A seminar on building a binder for an EF-hand protein

Let's begin with a cysteine. It sits on a target helix, among phenylalanines, leucines and isoleucines, with acidic residues close by in a loop. A binder here has to satisfy both the greasy surface and the charged rim. The target is an EF hand domain-containing protein from Hexamita inflata, and EF hands are helix-loop-helix motifs that typically bind calcium.

Everything in this talk, structures and binding outcomes alike, is computed; nothing has been measured in a laboratory.

Target sequence: MKQDIENYRSIFCAIDKDSDGKISSLELQDALQTLEVDIQIDTIAGMIDLVDRDHDAHLNLKEFIHFLYICENGRIDDYKSILFLASDDNYSMVINKQRFQYIMQKINLTMDDEEVLQTFKQYADKDDDTMSYDVFLEIVDEMERNK

Starting binder: GKKKKDDDDDDEEDEELEEELLAIVLAMFVMLFIFFQAYLELQKEIEEMKENGDDNEEEIEELMEEFKEMREEYKEIFEELRERSKEVVKKLKQ

The predicted pose of the binder on its target:
């Protein structure tokens, strides 16, 4: 688990050419050129924005590892899986009420704030007021089918 | 033993594995972003159709089918990359 992170640190350092502790959009673009993939810099900035907590269009090591977390655990064919894991920046596989509200706004299921709150209360674990990854995916799948 | 201690084969194998891991990670990032961005564009387009009073279910179904085809095409490749990355990391730890 943590040992996997050490191997990915070396990959981070290989991309971070100027060793400033952050991967710029240009450095990521240069790395992608080794795959013979020609991606515009604006597209790469959008890739970075998925995990970019400080909104500086760069990836620090923490954000890089977060993106790997999404890649390792996400269902590529399931957008809500990606949204859940992007919000889970401590890798706990659970979300709290505030994160659930944020994600539900992005999913655009036409729910008002009260419906979102009642849904969370209904399905969250009552002992710690969190919703698990699997429960979240099942609930949102059901809501999409019914609406 | 007659085996040389400066055998570069082990260092070259580790460098090749690290280069492969870099390529796999970058490929996974690209595929994840393309898929996720395509989903967001699809949702935006469907929402604009509904806001404009367009009730063209056939057009919405075509968009959903294009998304499904893209999803099917990339899903297997992505999962193979994920499994290969785990294998490469395991070899590097040896």
């Amino acid at each position: 688990m943590k040992q996997d992170i050490e191997n990915y640190r070396s990959i981070f350092c290989a991309i971070d050419k100027d060793s400033d502790g952050k991967i710029s959009s240009l450095e990521l673009q240069d790395a992608l050129q080794t795959l013979e993939v020609d991606i515009q810099i604006d597209t790469i900035a959008g890739m970075i924005d998925l995990v970019d907590r400080d909104h500086d269009a760069h990836l620090n090591l923490k954000e890089f590892i977060h993106f790997l977390y999404i890649c390792e655990n996400g269902r590529i064919d399931d957008y809500k899986s990606i949204l859940f894991l992007a919000s889970d920046d401590n890798y706990s596989m659970v979300i709290n009420k505030q994160r659930f509200q944020y994600i539900m706004q992005k999913i655009n299921l036409t729910m008002d704030d009260e419906e979102v709150l009642q849904t969370f209360k209904q399905y969250a674990d009552k002992d710690d007021d969190t919703m698990s990854y699997d429960v979240f995916l099942e609930i949102v799948d059901e809501m999409e089918r019914n609406k | 033993g007659k085996k040389k201690k400066d055998d570069d084969d082990d260092d070259e194998e580790d460098e090749e594995l690290e280069e492969e891991l870099l390529a796999i990670v970058l490929a996974m990032f690209v595929m994840l972003f393309i898929f996720f961005q395509a989903y967001l564009e699809l949702q935006k387009e469907i929402e604009e159709m509904k806001e404009n009073g367009d009730d063209n279910e056939e057009e919405i179904e075509e968009l959903m089918e294009e998304f499904k085809e893209m999803r099917e095409e990339y899903k297997e490749i992505f999962e193979e990359l994920r499994e290969r990355s785990k294998e490469v990391v395991k070899k590097l730890k040896q």

The cysteine is C71 of the target, with F67, L68 and I70 beside it and D77 in the loop beyond. The binder is a 94-residue miniprotein. Its helix 1 lays a mostly greasy face on the target, and its helix 2 adds charged and polar contacts. Each mutant is compared with the template, the best design so far, which at first is the starting design.

Our first mutant carries two mutations, L32K on helix 1 and R82W on helix 2. In the template, L32 nestles among target F67, I70, I76 and I82, while R82 hydrogen-bonds to the backbone of C71, E72 and G74. Carrying L32K and R82W, the binder is predicted to form a far weaker interaction than the template's. The model finds no reliable placement, so the new contacts are unknown. A charge in a greasy pocket is a plausible culprit, but the pair can't be separated. The template stays.

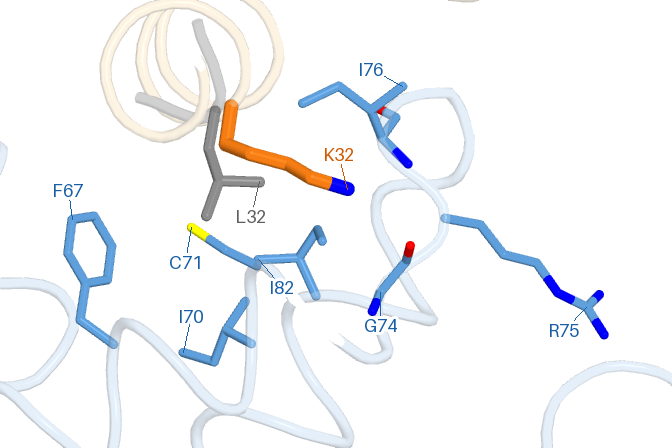
L32K laid onto the earlier design's pose, with the old side chain gray, the new one orange and target residues including F67, I70, I76 and I82 blue. Throughout, dashed lines are the polar contacts of just the one model drawn; the text goes by what most predictions agree on, which may be fewer bonds.

The next mutant is F35L, on helix 1, where F35 rests against target I76. Under F35L, the interface is predicted to become much weaker. L35 still reaches I76, but binder F29 loses F64 and L68, and R82 loses its packing on E72. Perhaps leucine, smaller and without a ring, fills the space less well. The template is unchanged.

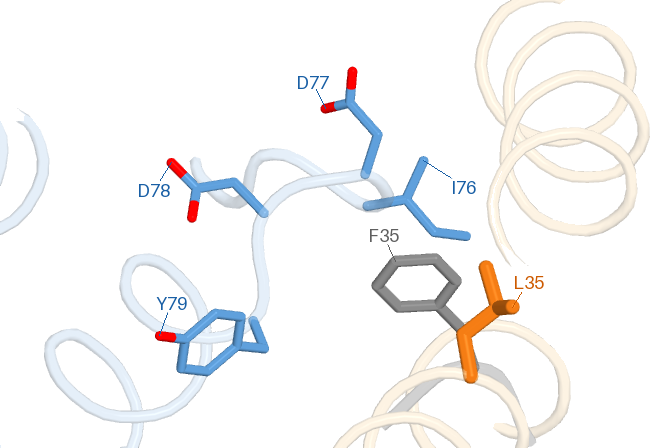
F35L beside target residues I76, D77, D78 and Y79.

Now F36K, one residue along. F36 sits against target L50, I82 and L83. For F36K, the model expects binding to fall sharply. K36 gives up all three and touches Y79 instead, probably because a charged side chain is poorly suited to a greasy patch. We keep the template.

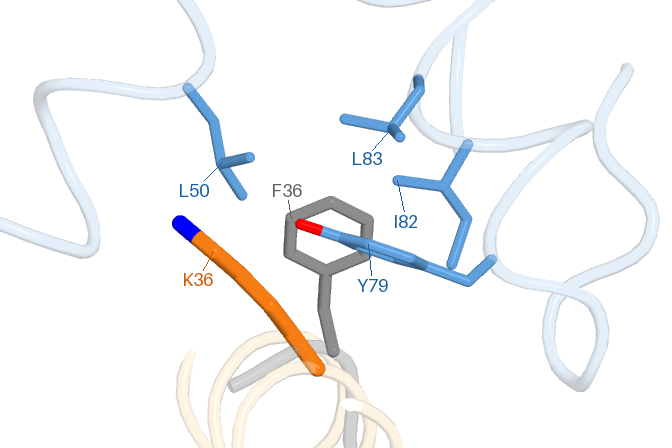
F36K beside target residues L50, Y79, I82 and L83.

Back to position 32, this time with a single mutation, L32R, replacing the leucine that touches F67, I70, I76 and I82. Carrying L32R, the binder is predicted to interact far more weakly than the template. Again the model offers no trustworthy pose. The likely reason is a positive charge placed among hydrophobic side chains. The template still stands.

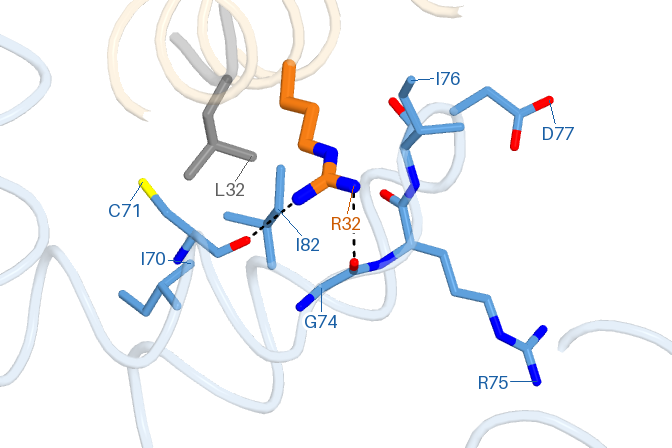
L32R beside target residues including I70, C71, I76, D77 and I82.

The next mutant pairs M28W on helix 1 with R71K on helix 2. M28 touches our cysteine, C71, and R71 forms a salt bridge with target D77. Under M28W and R71K, the interface is predicted to become much weaker. No dependable pose emerges. R71K keeps the positive charge, whereas tryptophan is much bulkier than methionine, so crowding is possible, though the pair leaves this open. The template remains as it was.

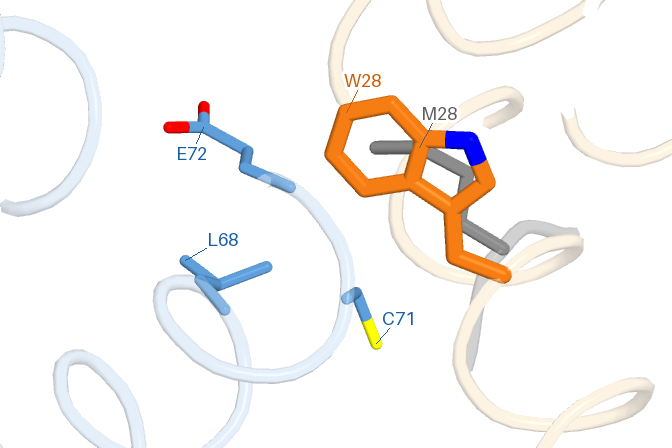
M28W beside target residues L68, C71 and E72.

At position 33 we try F33L. F33 packs against target T43, G46 and M47. For F33L, the model expects binding to fall steeply. L33 keeps T43 and M47 but loses G46, which may reflect its smaller, non-aromatic side chain. The template holds its place.

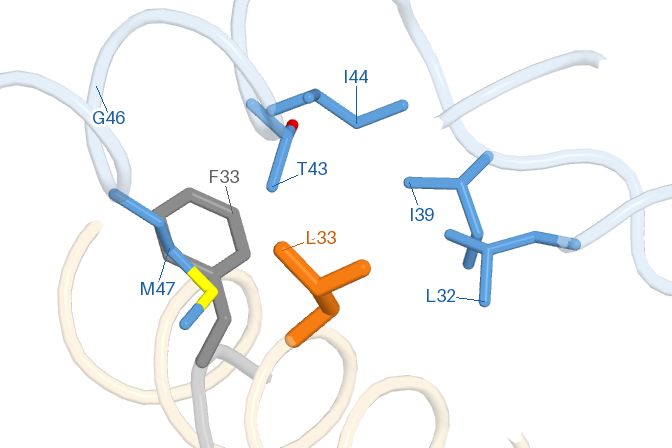
F33L beside target residues including T43, G46 and M47.

We return to position 36 with F36Y, which keeps the ring and adds a hydroxyl. The phenylalanine touches L50, I82 and L83. Carrying F36Y, the binder is predicted to form a weaker interaction than the template's. Y36 keeps I82 and L83, gains Y79 and loses L50. The added polarity may sit poorly against this greasy patch. The template is not replaced.

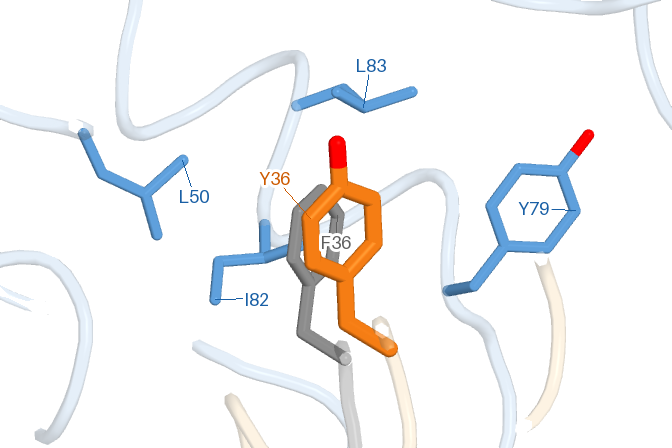
F36Y beside target residues L50, Y79, I82 and L83.

On helix 2, near the binder's end, comes K93N. K93 packs against target Q3 and forms a salt bridge with D4. Under K93N, the interface is predicted to become stronger. N93 still touches Q3, and trades the salt bridge for a hydrogen bond to N7. A short polar side chain may suit this spot, though the contacts don't show why the trade pays. K93N joins the template.

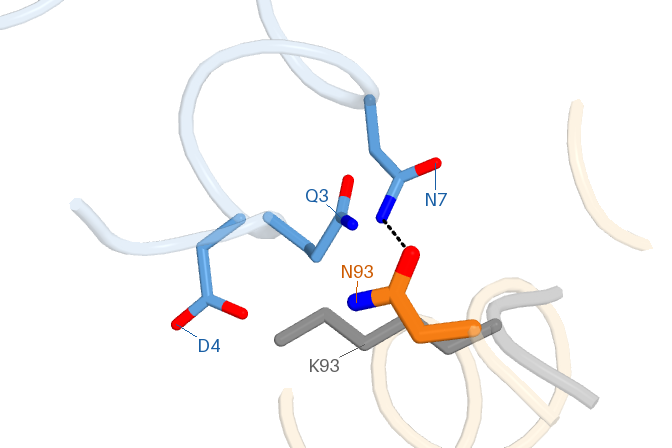
K93N beside target residues Q3, D4 and N7.

On that template we test F33Y, at the phenylalanine that touches T43, G46 and M47. For F33Y, the model expects binding to fall. Y33 keeps all three contacts and adds L50, while elsewhere M28 loses C71 and L21 loses Y8. The direct contacts at position 33 don't explain the drop. The template, with N93, carries on.

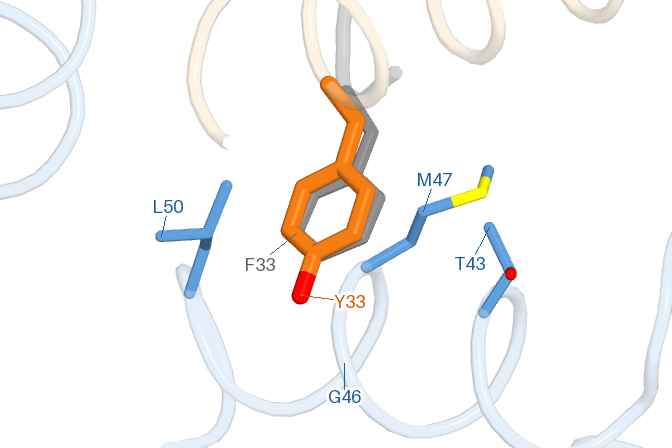
F33Y beside target residues T43, G46, M47 and L50.

The next pair is L21F and L92S. L21 packs against target Y8 and I11, and L92, on helix 2, touches N7. Carrying L21F and L92S, the binder is predicted to interact more weakly than the template. F21 keeps its contacts and adds L68, but S92 has no lasting contact. Serine is small and polar, so that lost packing may matter, yet the two mutations are not tested apart. The template is unaltered.

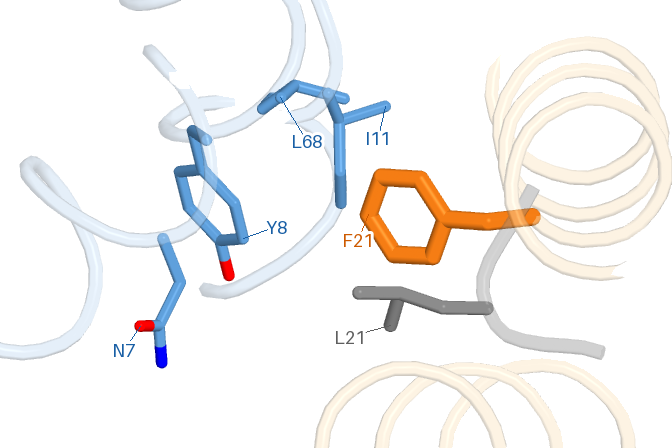
L21F beside target residues N7, Y8, I11 and L68.

Another helix 1 pair is F29M and Q43K. F29 packs against target F64, F67, L68 and C71, and Q43 against Y79. Under F29M and Q43K, the interface is predicted to become stronger. M29 keeps all but C71, while K43 keeps Y79 and gains a salt bridge with E144. That pairing of opposite charges may help, but neither mutation can claim the credit alone. Both join N93 in the template.

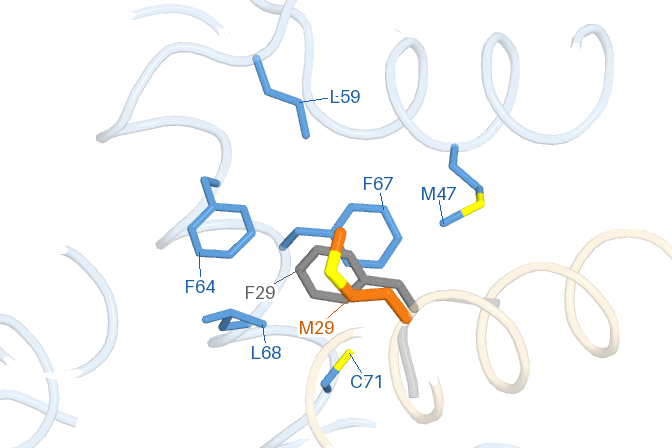
F29M beside target residues including F64, F67, L68 and C71.

Next come K86R and V89L on helix 2. K86 has no steady target contact, and V89 packs against D4 and Y8. For K86R and V89L, the model expects binding to hold. R86 forms a salt bridge with E72, and L89 adds N7, but L21 loses Y8. The gains and the loss may offset each other. The template stays put.

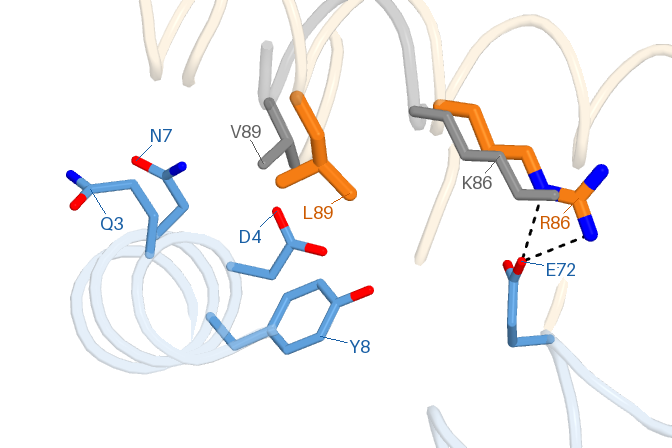
V89L and K86R beside target residues Q3, D4, N7, Y8 and E72.

K5S is in the binder's leading loop, where K5 has no steady contact. Carrying K5S, the binder is predicted to match the template's interaction. S5 touches nothing on the target either, so a neutral result is unsurprising. We carry the template on.

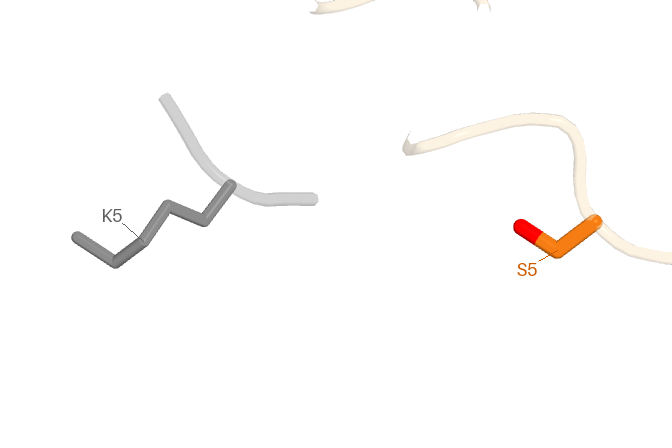
K5S with the old binder laid onto the new pose, and no target residue close enough to be drawn.

Now F33Y again, paired with K86R. F33 touches T43, G46 and M47; K86 touches nothing steadily. Under F33Y and K86R, the interface is predicted to become neither stronger nor weaker. Y33 keeps its three contacts, and R86 pairs with E72. That salt bridge might offset a cost from tyrosine, but the pair can't tell us. The template is retained.

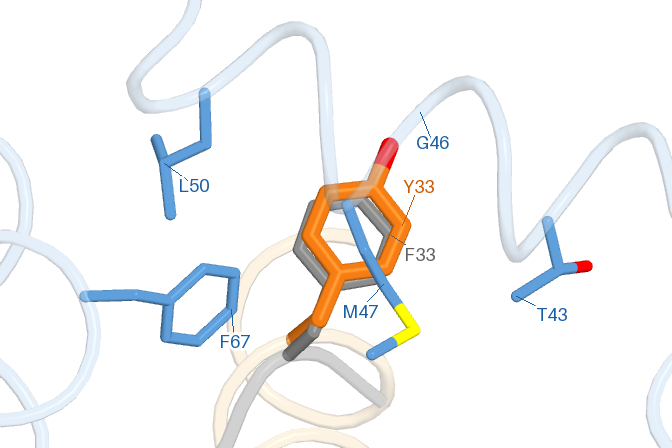
F33Y beside target residues T43, G46, M47, L50 and F67.

Finally, V88L and V89L, neighbors on helix 2. V88 has no steady contact, and V89 packs against D4 and Y8. For V88L and V89L, the model expects binding to hold. L88 still has no steady contact; L89 adds N7, while L21 loses Y8. Valine and leucine are both greasy and similar in size, which may be why little changes. The template is kept.

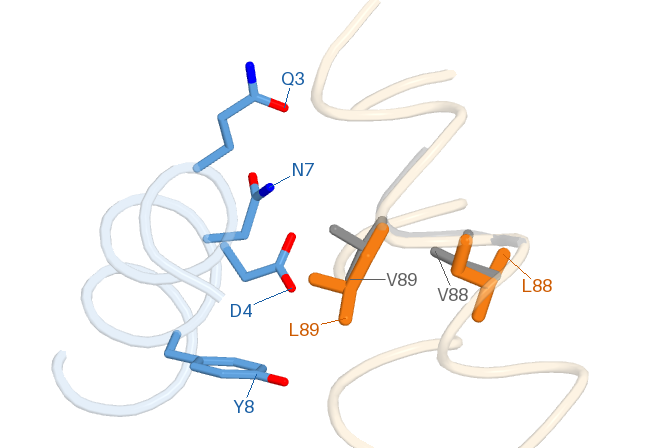
V89L and V88L beside target residues Q3, D4, N7 and Y8.

The best design is therefore the start plus K93N, F29M and Q43K, and it is predicted to bind better than the start.

Final binder: GKKKKDDDDDDEEDEELEEELLAIVLAMMVMLFIFFQAYLELKKEIEEMKENGDDNEEEIEELMEEFKEMREEYKEIFEELRERSKEVVKKLNQ

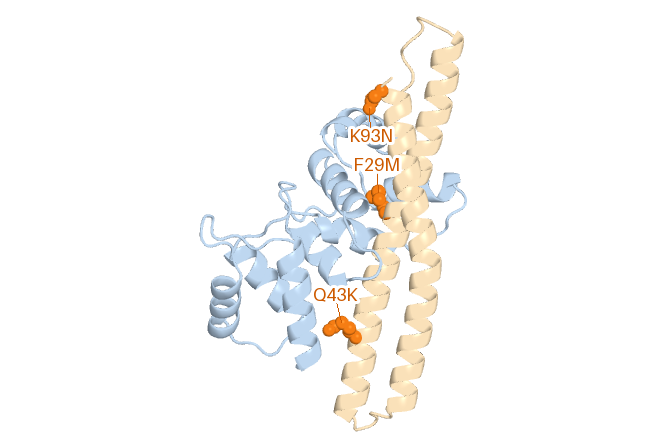
The whole final complex, target pale blue and binder pale orange, with the side chains that differ from the start as orange spheres.

So what does this target want? The predictions favor a greasy helix 1. Position 32 should stay hydrophobic: arginine alone is costly there, and lysine fares badly in a pair. Phenylalanine is the best choice tested at 35 and 36, where leucine and lysine, respectively, cost a great deal; at 36 even tyrosine costs something. Position 33 also favors phenylalanine over leucine, while tyrosine loses once and breaks even once beside K86R. Around the rim, asparagine suits position 93 near N7, and lysine at 43 can pair with E144, although its benefit is tied up with methionine at 29. Position 89 accepts valine or leucine, judging from pairs only, and position 5 looks free to vary. Above all, avoid putting charge into the greasy groove.